Researcher: The target is a HEAT repeat domain-containing protein from Nitrospirales, possibly just one domain of it, and the binder is a nanobody. The site is mostly helical, with some loop residues.

The target sequence is MYIKTDPKNSEGSSRTLLFHQDPDIRLDAALQLGGDTNRIADQRLALEALTTALEDPCSTVQEAVLQSLMRMSVKNG

The starting nanobody, numbered sequentially rather than by an antibody scheme, is QVQLVESGGGLVQPGGSLRLSCAASGFTLSNYPTGWYRQAPGKQRELVARFLVSTLALYADSVKGRFTISGDNAKNTVYLQMNSLKPEDTAVYYCNAVRVDLGGGIRYYSYWGQGTQVTVSS

Predicted starting complex, target first:
């Protein structure tokens, strides 16, 4: 059974990653989104936010995004 | 081949409305993150709205409450309804979709339309 009543941290971190003006804060959000989660909705949202953030203009944020995407691909594989 | 085609831009007065469309071919938009960016002269391209596959839409603070992203899966099309337009909304608006393939490594593909000009001026 999948429950969508508590999408904690994934939505907030996604908003931060996509819109925050400070690249250090966006970097932290990218790493948080690649963290462990057991909810399918949280995993899908994190993947979509990280994928969007591949367009981030800051290279250190892009590297954190790629690191999180790689972490998620190993977890699924 | 993948193609995104934007339409619906134009010249409007402040307070007016426009509806932008982004029609896709070559892949199914609803399977991938799709969104709208804009770029004003001399500025970096900025994300305006992101329509996520699960019913969540995220917006830049500058447009929240005025812009609405939506989709029509049957037409493979994403829309941006822009209300209460302001001169600072003047920009070229771009549709973007991103595909990520995680099998055996990370490969990603970013697709952009050619853009549609929105000009808000008295």
């Amino acid at each position: 059974m999948y429950i969508k009543t508590d999408p904690k941290n994934s939505e907030g971190s996604s908003r931060t990653l996509l819109f925050h003006q400070d690249p250090d804060i966006r970097l932290d959000a990218a790493l948080q989104l690649g963290g462990d989660t057991n909810r399918i909705a949280d995993q899908r949202l994190a993947l979509e936010a990280l994928t969007t953030a591949l367009e981030d203009p800051c290279s250190t944020v892009q590297e954190a995004v790629l690191q999180s995407l790689m972490r998620m691909s190993v977890k699924n594989g | 081949q993948v193609q995104l085609v934007e339409s619906g831009g134009g010249l409007v007065q402040p307070g007016g409305s426009l509806r932008l469309s982004c029609a896709a071919s070559g892949f199914t938009l609803s399977n991938y993150p799709t969104g709208w960016y804009r770029q004003a002269p001399g500025k970096q391209r900025e994300l305006v709205a992101r329509f996520l596959v699960s019913t969540l839409a995220l917006y830049a603070d500058s447009v929240k409450g005025r812009f609405t992203i939506s989709g029509d899966n049957a037409k493979n099309t994403v829309y941006l309804q822009m209300n209460s337009l302001k001169p600072e909304d003047t920009a070229v608006y771009y549709c973007n979709a991103v595909r990520v393939d995680l099998g055996g490594g990370i490969r990603y593909y970013s697709y952009w339309g050619q853009g549609t000009q929105v000009t808000v001026s008295s």

Modeller: All structures and outcomes here are computed, and no affinity is measured. Each round is compared with the baseline, the best design so far.

Researcher: What comes of glycine in place of Leu56 in CDR2, with histidine in place of Val98 in CDR3?

Modeller: Predicted affinity increases, and the pair enters the baseline. Val98 only rests against target Thr51, whereas histidine hydrogen-bonds to that residue's backbone and reaches target Thr52 and Glu55. Gly56 gives up leucine's contacts with target Glu11 and Leu45, but binder Ser54 gains hydrogen bonds to target Glu48, and binder Thr55 takes over from Leu52 against target Leu45. Either substitution could be responsible.

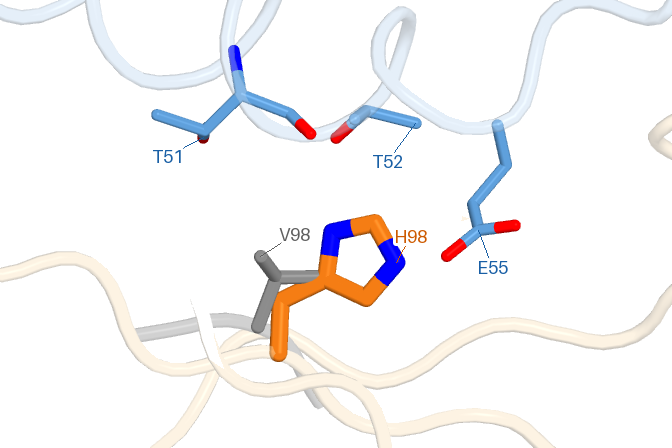
Histidine in place of Val98 beside Thr51, Thr52 and Glu55, with the old side chain gray, the new one orange and target residues blue. Here and below, any dashes link polar atoms that lie close in one sampled model; some don't hold up in repeat predictions, and the text doesn't count them.

Researcher: And leucine in place of Pro33, in CDR1?

Modeller: The score is essentially unchanged, so proline stays. Leucine lies against target Glu48, which proline only grazes, but binder Arg50 loses its hydrogen bond to target Thr52. The effects may cancel.

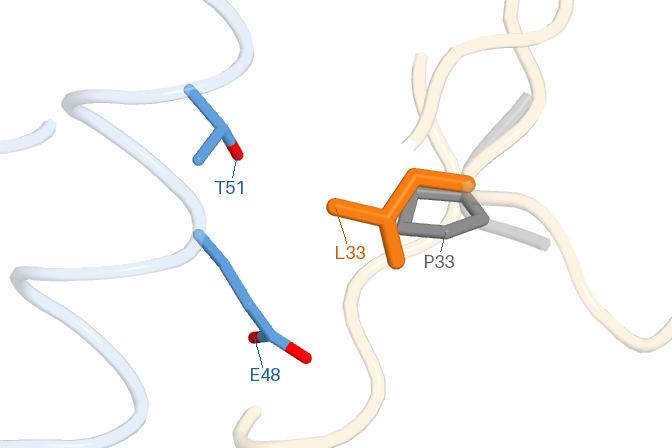
Leucine in place of Pro33, near target Glu48 and Thr51.

Researcher: How about isoleucine in place of Leu52, leucine in place of Val53 and phenylalanine in place of Tyr59, all in CDR2?

Modeller: This is expected to be a much weaker binder and is dropped. In the baseline, Leu52 and the Val53 backbone engage target Glu48, while the Tyr59 backbone bonds to target Arg15. The variant has no reliable placement, so I cannot single out a cause.

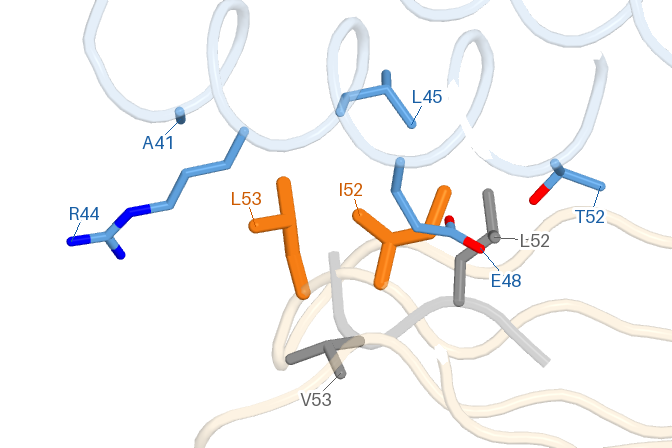
Isoleucine in place of Leu52 and leucine in place of Val53, with target Arg44, Leu45 and Glu48.

Researcher: What about tyrosine in place of both Leu52 and, in CDR3, Ser110?

Modeller: Predicted affinity decreases sharply, and neither is kept. Leu52 sits against target Glu48, and Ser110 hydrogen-bonds to target Glu55. Either ring might crowd the interface, but the modelled complex is too uncertain to tell.

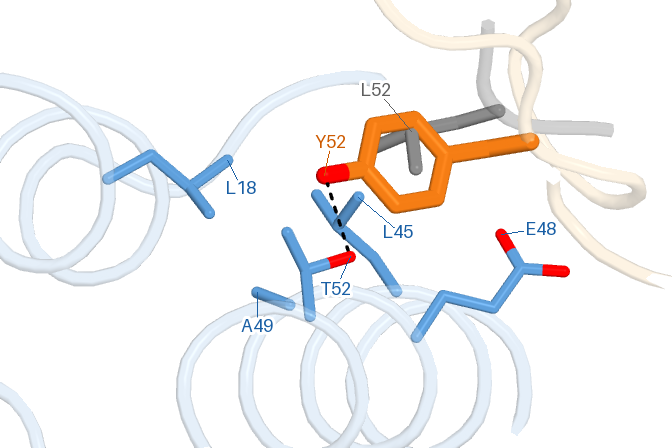
Tyrosine in place of Leu52, among target Leu18, Leu45, Glu48 and Thr52.

Researcher: Suppose CDR2 has aspartate in place of Thr55.

Modeller: That is computed to be unfavorable, so threonine remains. It touches target Leu45, while aspartate finds no lasting partner. A carboxylate probably suits that nonpolar neighbor poorly. The salt bridge from binder Arg45 to target Glu55 also disappears.

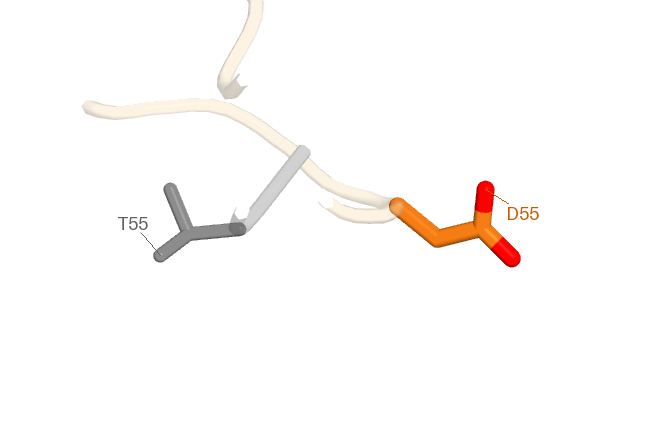
Aspartate in place of Thr55, with no target residue close enough to draw.

Researcher: And glycine in place of its neighbor Ser54?

Modeller: This is expected to reduce affinity, and the baseline stands. Serine touches target Leu45 and bonds to target Glu48 through both backbone and hydroxyl. Glycine holds none of these, and binder His98 loses its bond to target Thr51. Some new packing by binder Leu52 and Leu58 apparently cannot replace a small donor well placed for a carboxylate.

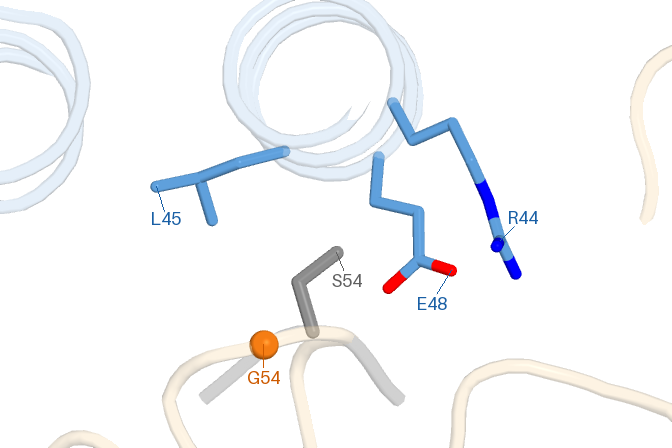
Glycine in place of Ser54, with target Arg44, Leu45 and Glu48.

Researcher: What does asparagine in place of Val100 do in CDR3?

Modeller: Predicted affinity holds about level, so valine stays. Asparagine makes less contact with target Thr51. Binder His98 gains a hydrogen bond to target Glu55 as Tyr108 loses one, and other CDR3 contacts slip. Valine's packing here seems dispensable.

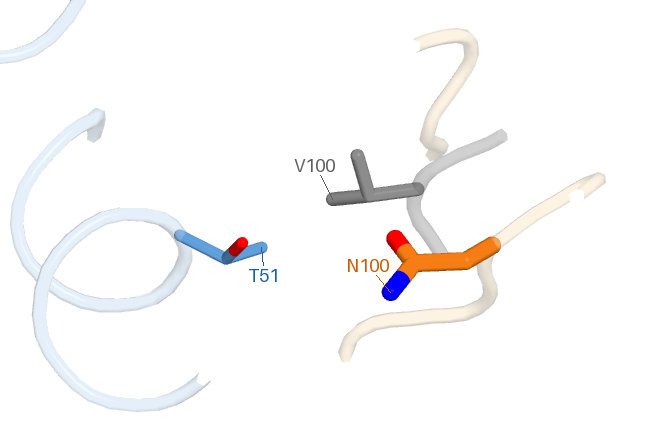
Asparagine in place of Val100, beside target Thr51.

Researcher: Further along that loop, what about tyrosine in place of Leu102?

Modeller: It is neither superior nor inferior by the score, and is not adopted. Both side chains cover target Leu47, which may be why losing the backbone bond to target Ser73 matters little.

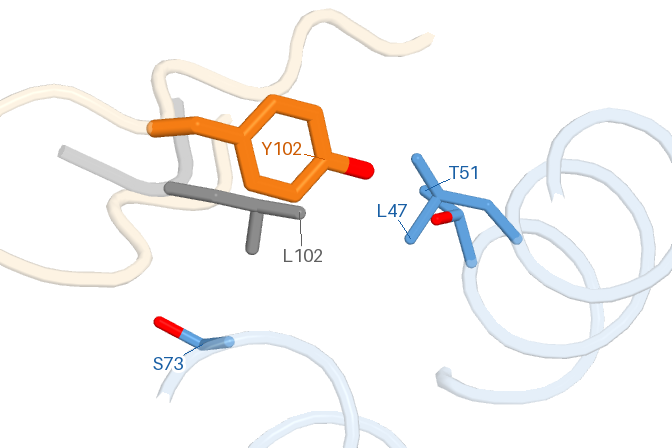
Tyrosine in place of Leu102, with target Leu47, Thr51 and Ser73.

Researcher: Take aspartate in place of Pro33, proline in place of Leu52 and valine in place of His98 together.

Modeller: Little change in affinity is expected, and the baseline is retained. Asp33 puts a negative charge near target Glu48, Pro52 still touches that glutamate, and Val98 contacts target Thr51 without histidine's hydrogen bond. These contacts look poorer, so they do not explain the tie.

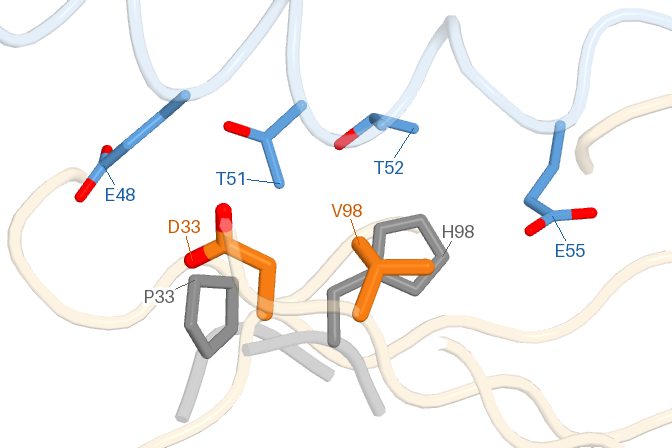
Valine in place of His98 and aspartate in place of Pro33, with target Glu48, Thr51, Thr52 and Glu55.

Researcher: And asparagine in place of Pro33?

Modeller: This is expected to enhance affinity, and it joins the baseline. Asparagine only brushes target Glu48 and Thr51, and the salt bridge from binder Arg45 to target Glu55 is lost. A neutral amide may suit this polar patch better than proline or leucine, though no new bond accounts for the gain.

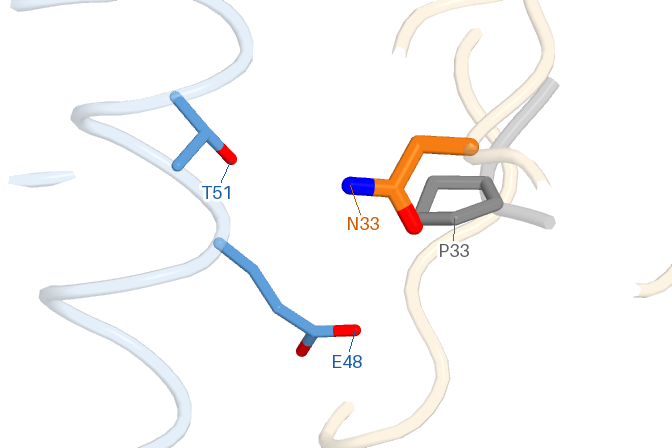
Asparagine in place of Pro33, near target Glu48 and Thr51.

Researcher: What about proline in place of Leu52 on its own?

Modeller: The score hardly moves, and leucine stays. Proline loses touch with target Glu48, as does the binder's Val53 backbone, while binder Ser54 and Thr55 leave target Leu45. Why this costs so little is unclear.

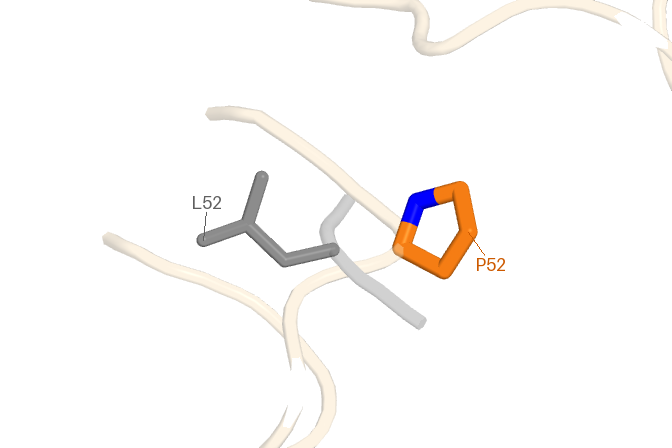
Proline in place of Leu52, with no target residue near enough to show.

Researcher: How does asparagine in place of Ser110 fare?

Modeller: It is inferior by the score, so serine remains. Both hydrogen-bond to target Glu55, and the variant even gains contacts elsewhere, including the salt bridge from binder Arg45. The contacts leave the decline unexplained, though a larger side chain may fit less comfortably.

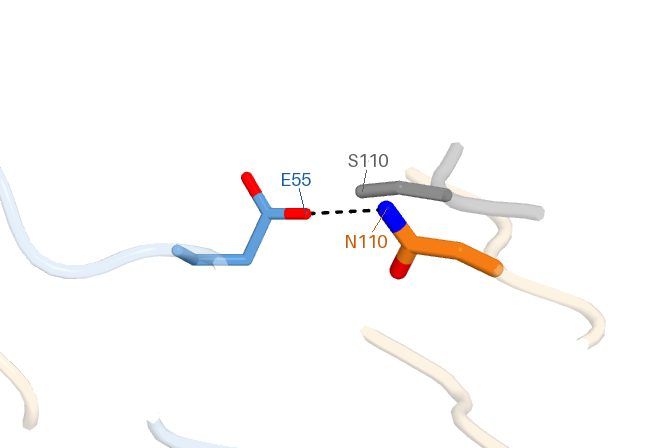
Asparagine in place of Ser110, beside target Glu55.

Researcher: Consider phenylalanine in place of Leu58 in CDR2, with lysine in place of Tyr108 in CDR3.

Modeller: The pair is computed to be strongly unfavorable and is discarded. Leu58 normally meets target Phe19, and Tyr108 meets target Leu54. Added bulk at the first or charge at the second could disrupt hydrophobic packing, but there is no trustworthy pose to inspect.

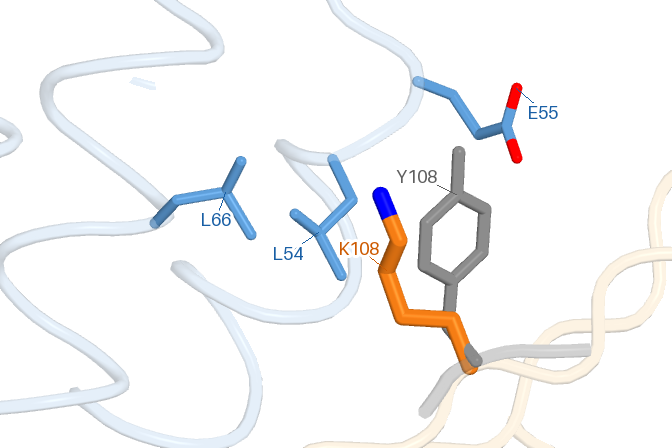
Lysine in place of Tyr108, with target Leu54, Glu55 and Leu66.

Researcher: What happens with proline in place of Tyr59, arginine in place of Leu102 and threonine in place of Ser110?

Modeller: Predicted affinity decreases, and none carries forward. Pro59 keeps the backbone bond to target Arg15, and Arg102 still lies against target Leu47. Thr110 loses serine's hydrogen bond to target Glu55, a plausible cause that this combination cannot isolate.

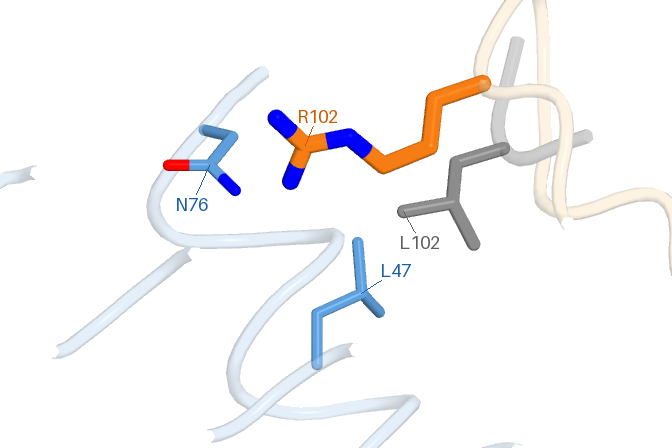
Arginine in place of Leu102, with target Leu47 and Asn76.

Researcher: And proline in place of Val53?

Modeller: This is expected to be a stronger binder and becomes the baseline. Valine's backbone hydrogen-bonds to target Glu48, whereas proline, lacking an amide hydrogen, presses against it instead. The ring may stiffen CDR2 in a useful shape.

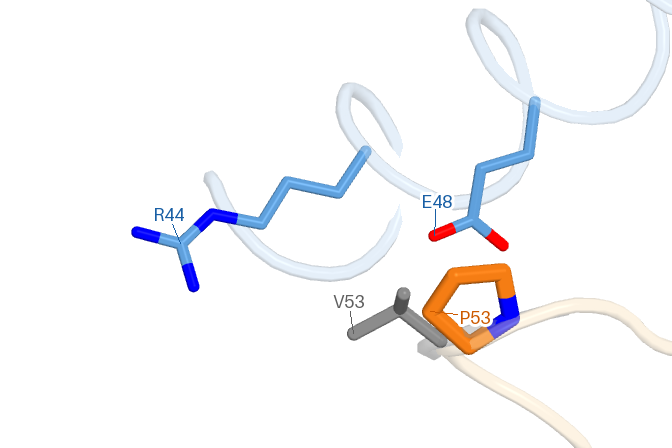
Proline in place of Val53, with target Arg44 and Glu48.

Researcher: What about aspartate in place of Ser30 and arginine in place of Tyr32 in CDR1, plus leucine in place of Val100?

Modeller: Together they are computed to be favorable, and all three are kept. Neither CDR1 position makes steady target contact before or after. Position 100 switches from target Thr51 to Leu47, a natural hydrophobic partner that binder Ile106 now also touches. Binder Asn33 gains hydrogen bonds to target Thr52 and the Glu48 backbone. The credit cannot be divided among the substitutions.

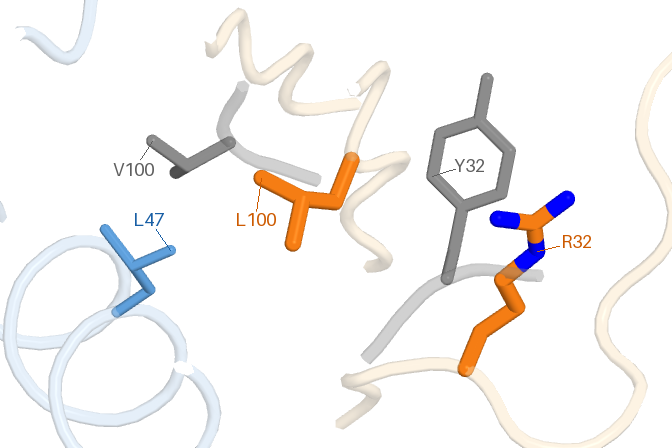
Leucine in place of Val100 and arginine in place of Tyr32, with target Leu47.

Researcher: And methionine in place of Leu52, alanine in place of Pro53 and serine in place of Tyr59?

Modeller: These are expected to reduce affinity greatly, so the baseline stands. Met52 keeps leucine's contact with target Glu48 but loses target Leu18. Ala53 restores the backbone bond to Glu48, and Ser59 preserves the one to target Arg15. However, the pose shifts, binder Asn33 loses both hydrogen bonds, and binder Arg32 nears the like-charged target Arg44. The rearrangement probably matters, whichever substitution drives it.

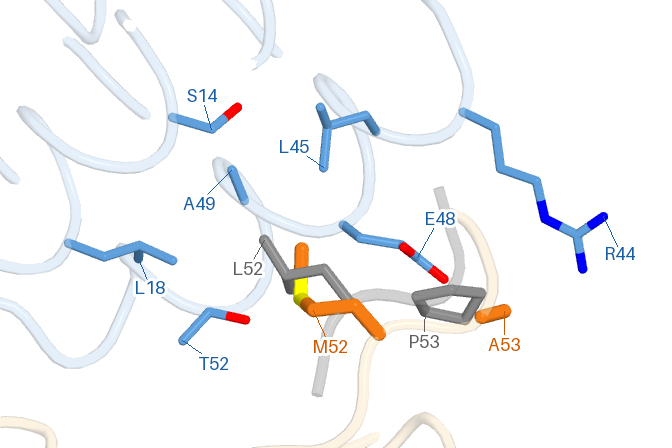
Methionine in place of Leu52 and alanine in place of Pro53, with target Leu18, Arg44 and Glu48.

Researcher: Which design is best overall?

Modeller: The one carrying Asp30, Arg32, Asn33, Pro53, Gly56, His98 and Leu100. It is far superior to the start by the score, with a confidently modelled interface.

Its sequence is QVQLVESGGGLVQPGGSLRLSCAASGFTLDNRNTGWYRQAPGKQRELVARFLPSTGALYADSVKGRFTISGDNAKNTVYLQMNSLKPEDTAVYYCNAHRLDLGGGIRYYSYWGQGTQVTVSS

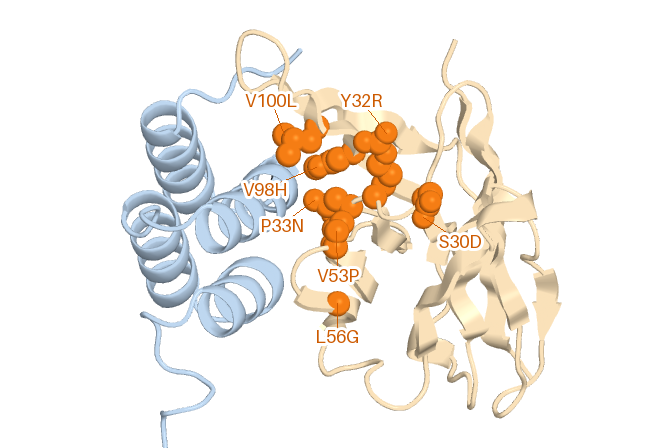
The final complex, with the target pale blue, the binder pale orange and side chains that differ from the start as orange spheres.

Researcher: What does this target want from a binder?

Modeller: The predictions favor compact, neutral residues around target Glu48, Thr51 and Thr52: asparagine at binder position 33, proline at 53 and serine at 54. His98 also bonds to target Thr51, though its separate benefit is unproven, and Ser110 is preferred beside target Glu55.

Hydrophobic contacts flank this polar center. Binder Leu47, Leu52 and Leu58 cover target Leu18 and Phe19, binder Leu100 and Ile106 meet target Leu47, and binder Tyr108 lies on target Leu54. At the edges, binder Asp61 pairs with target Arg15, and the CDR3 backbone bonds to target Lys75 and Gly77.

The predictions argue against glycine at binder position 54, aspartate at 55 and asparagine at 110. Changes at 58, 59 and 108, and replacements of Leu52 other than proline, deserve caution, although their poor predicted outcomes all come from combinations.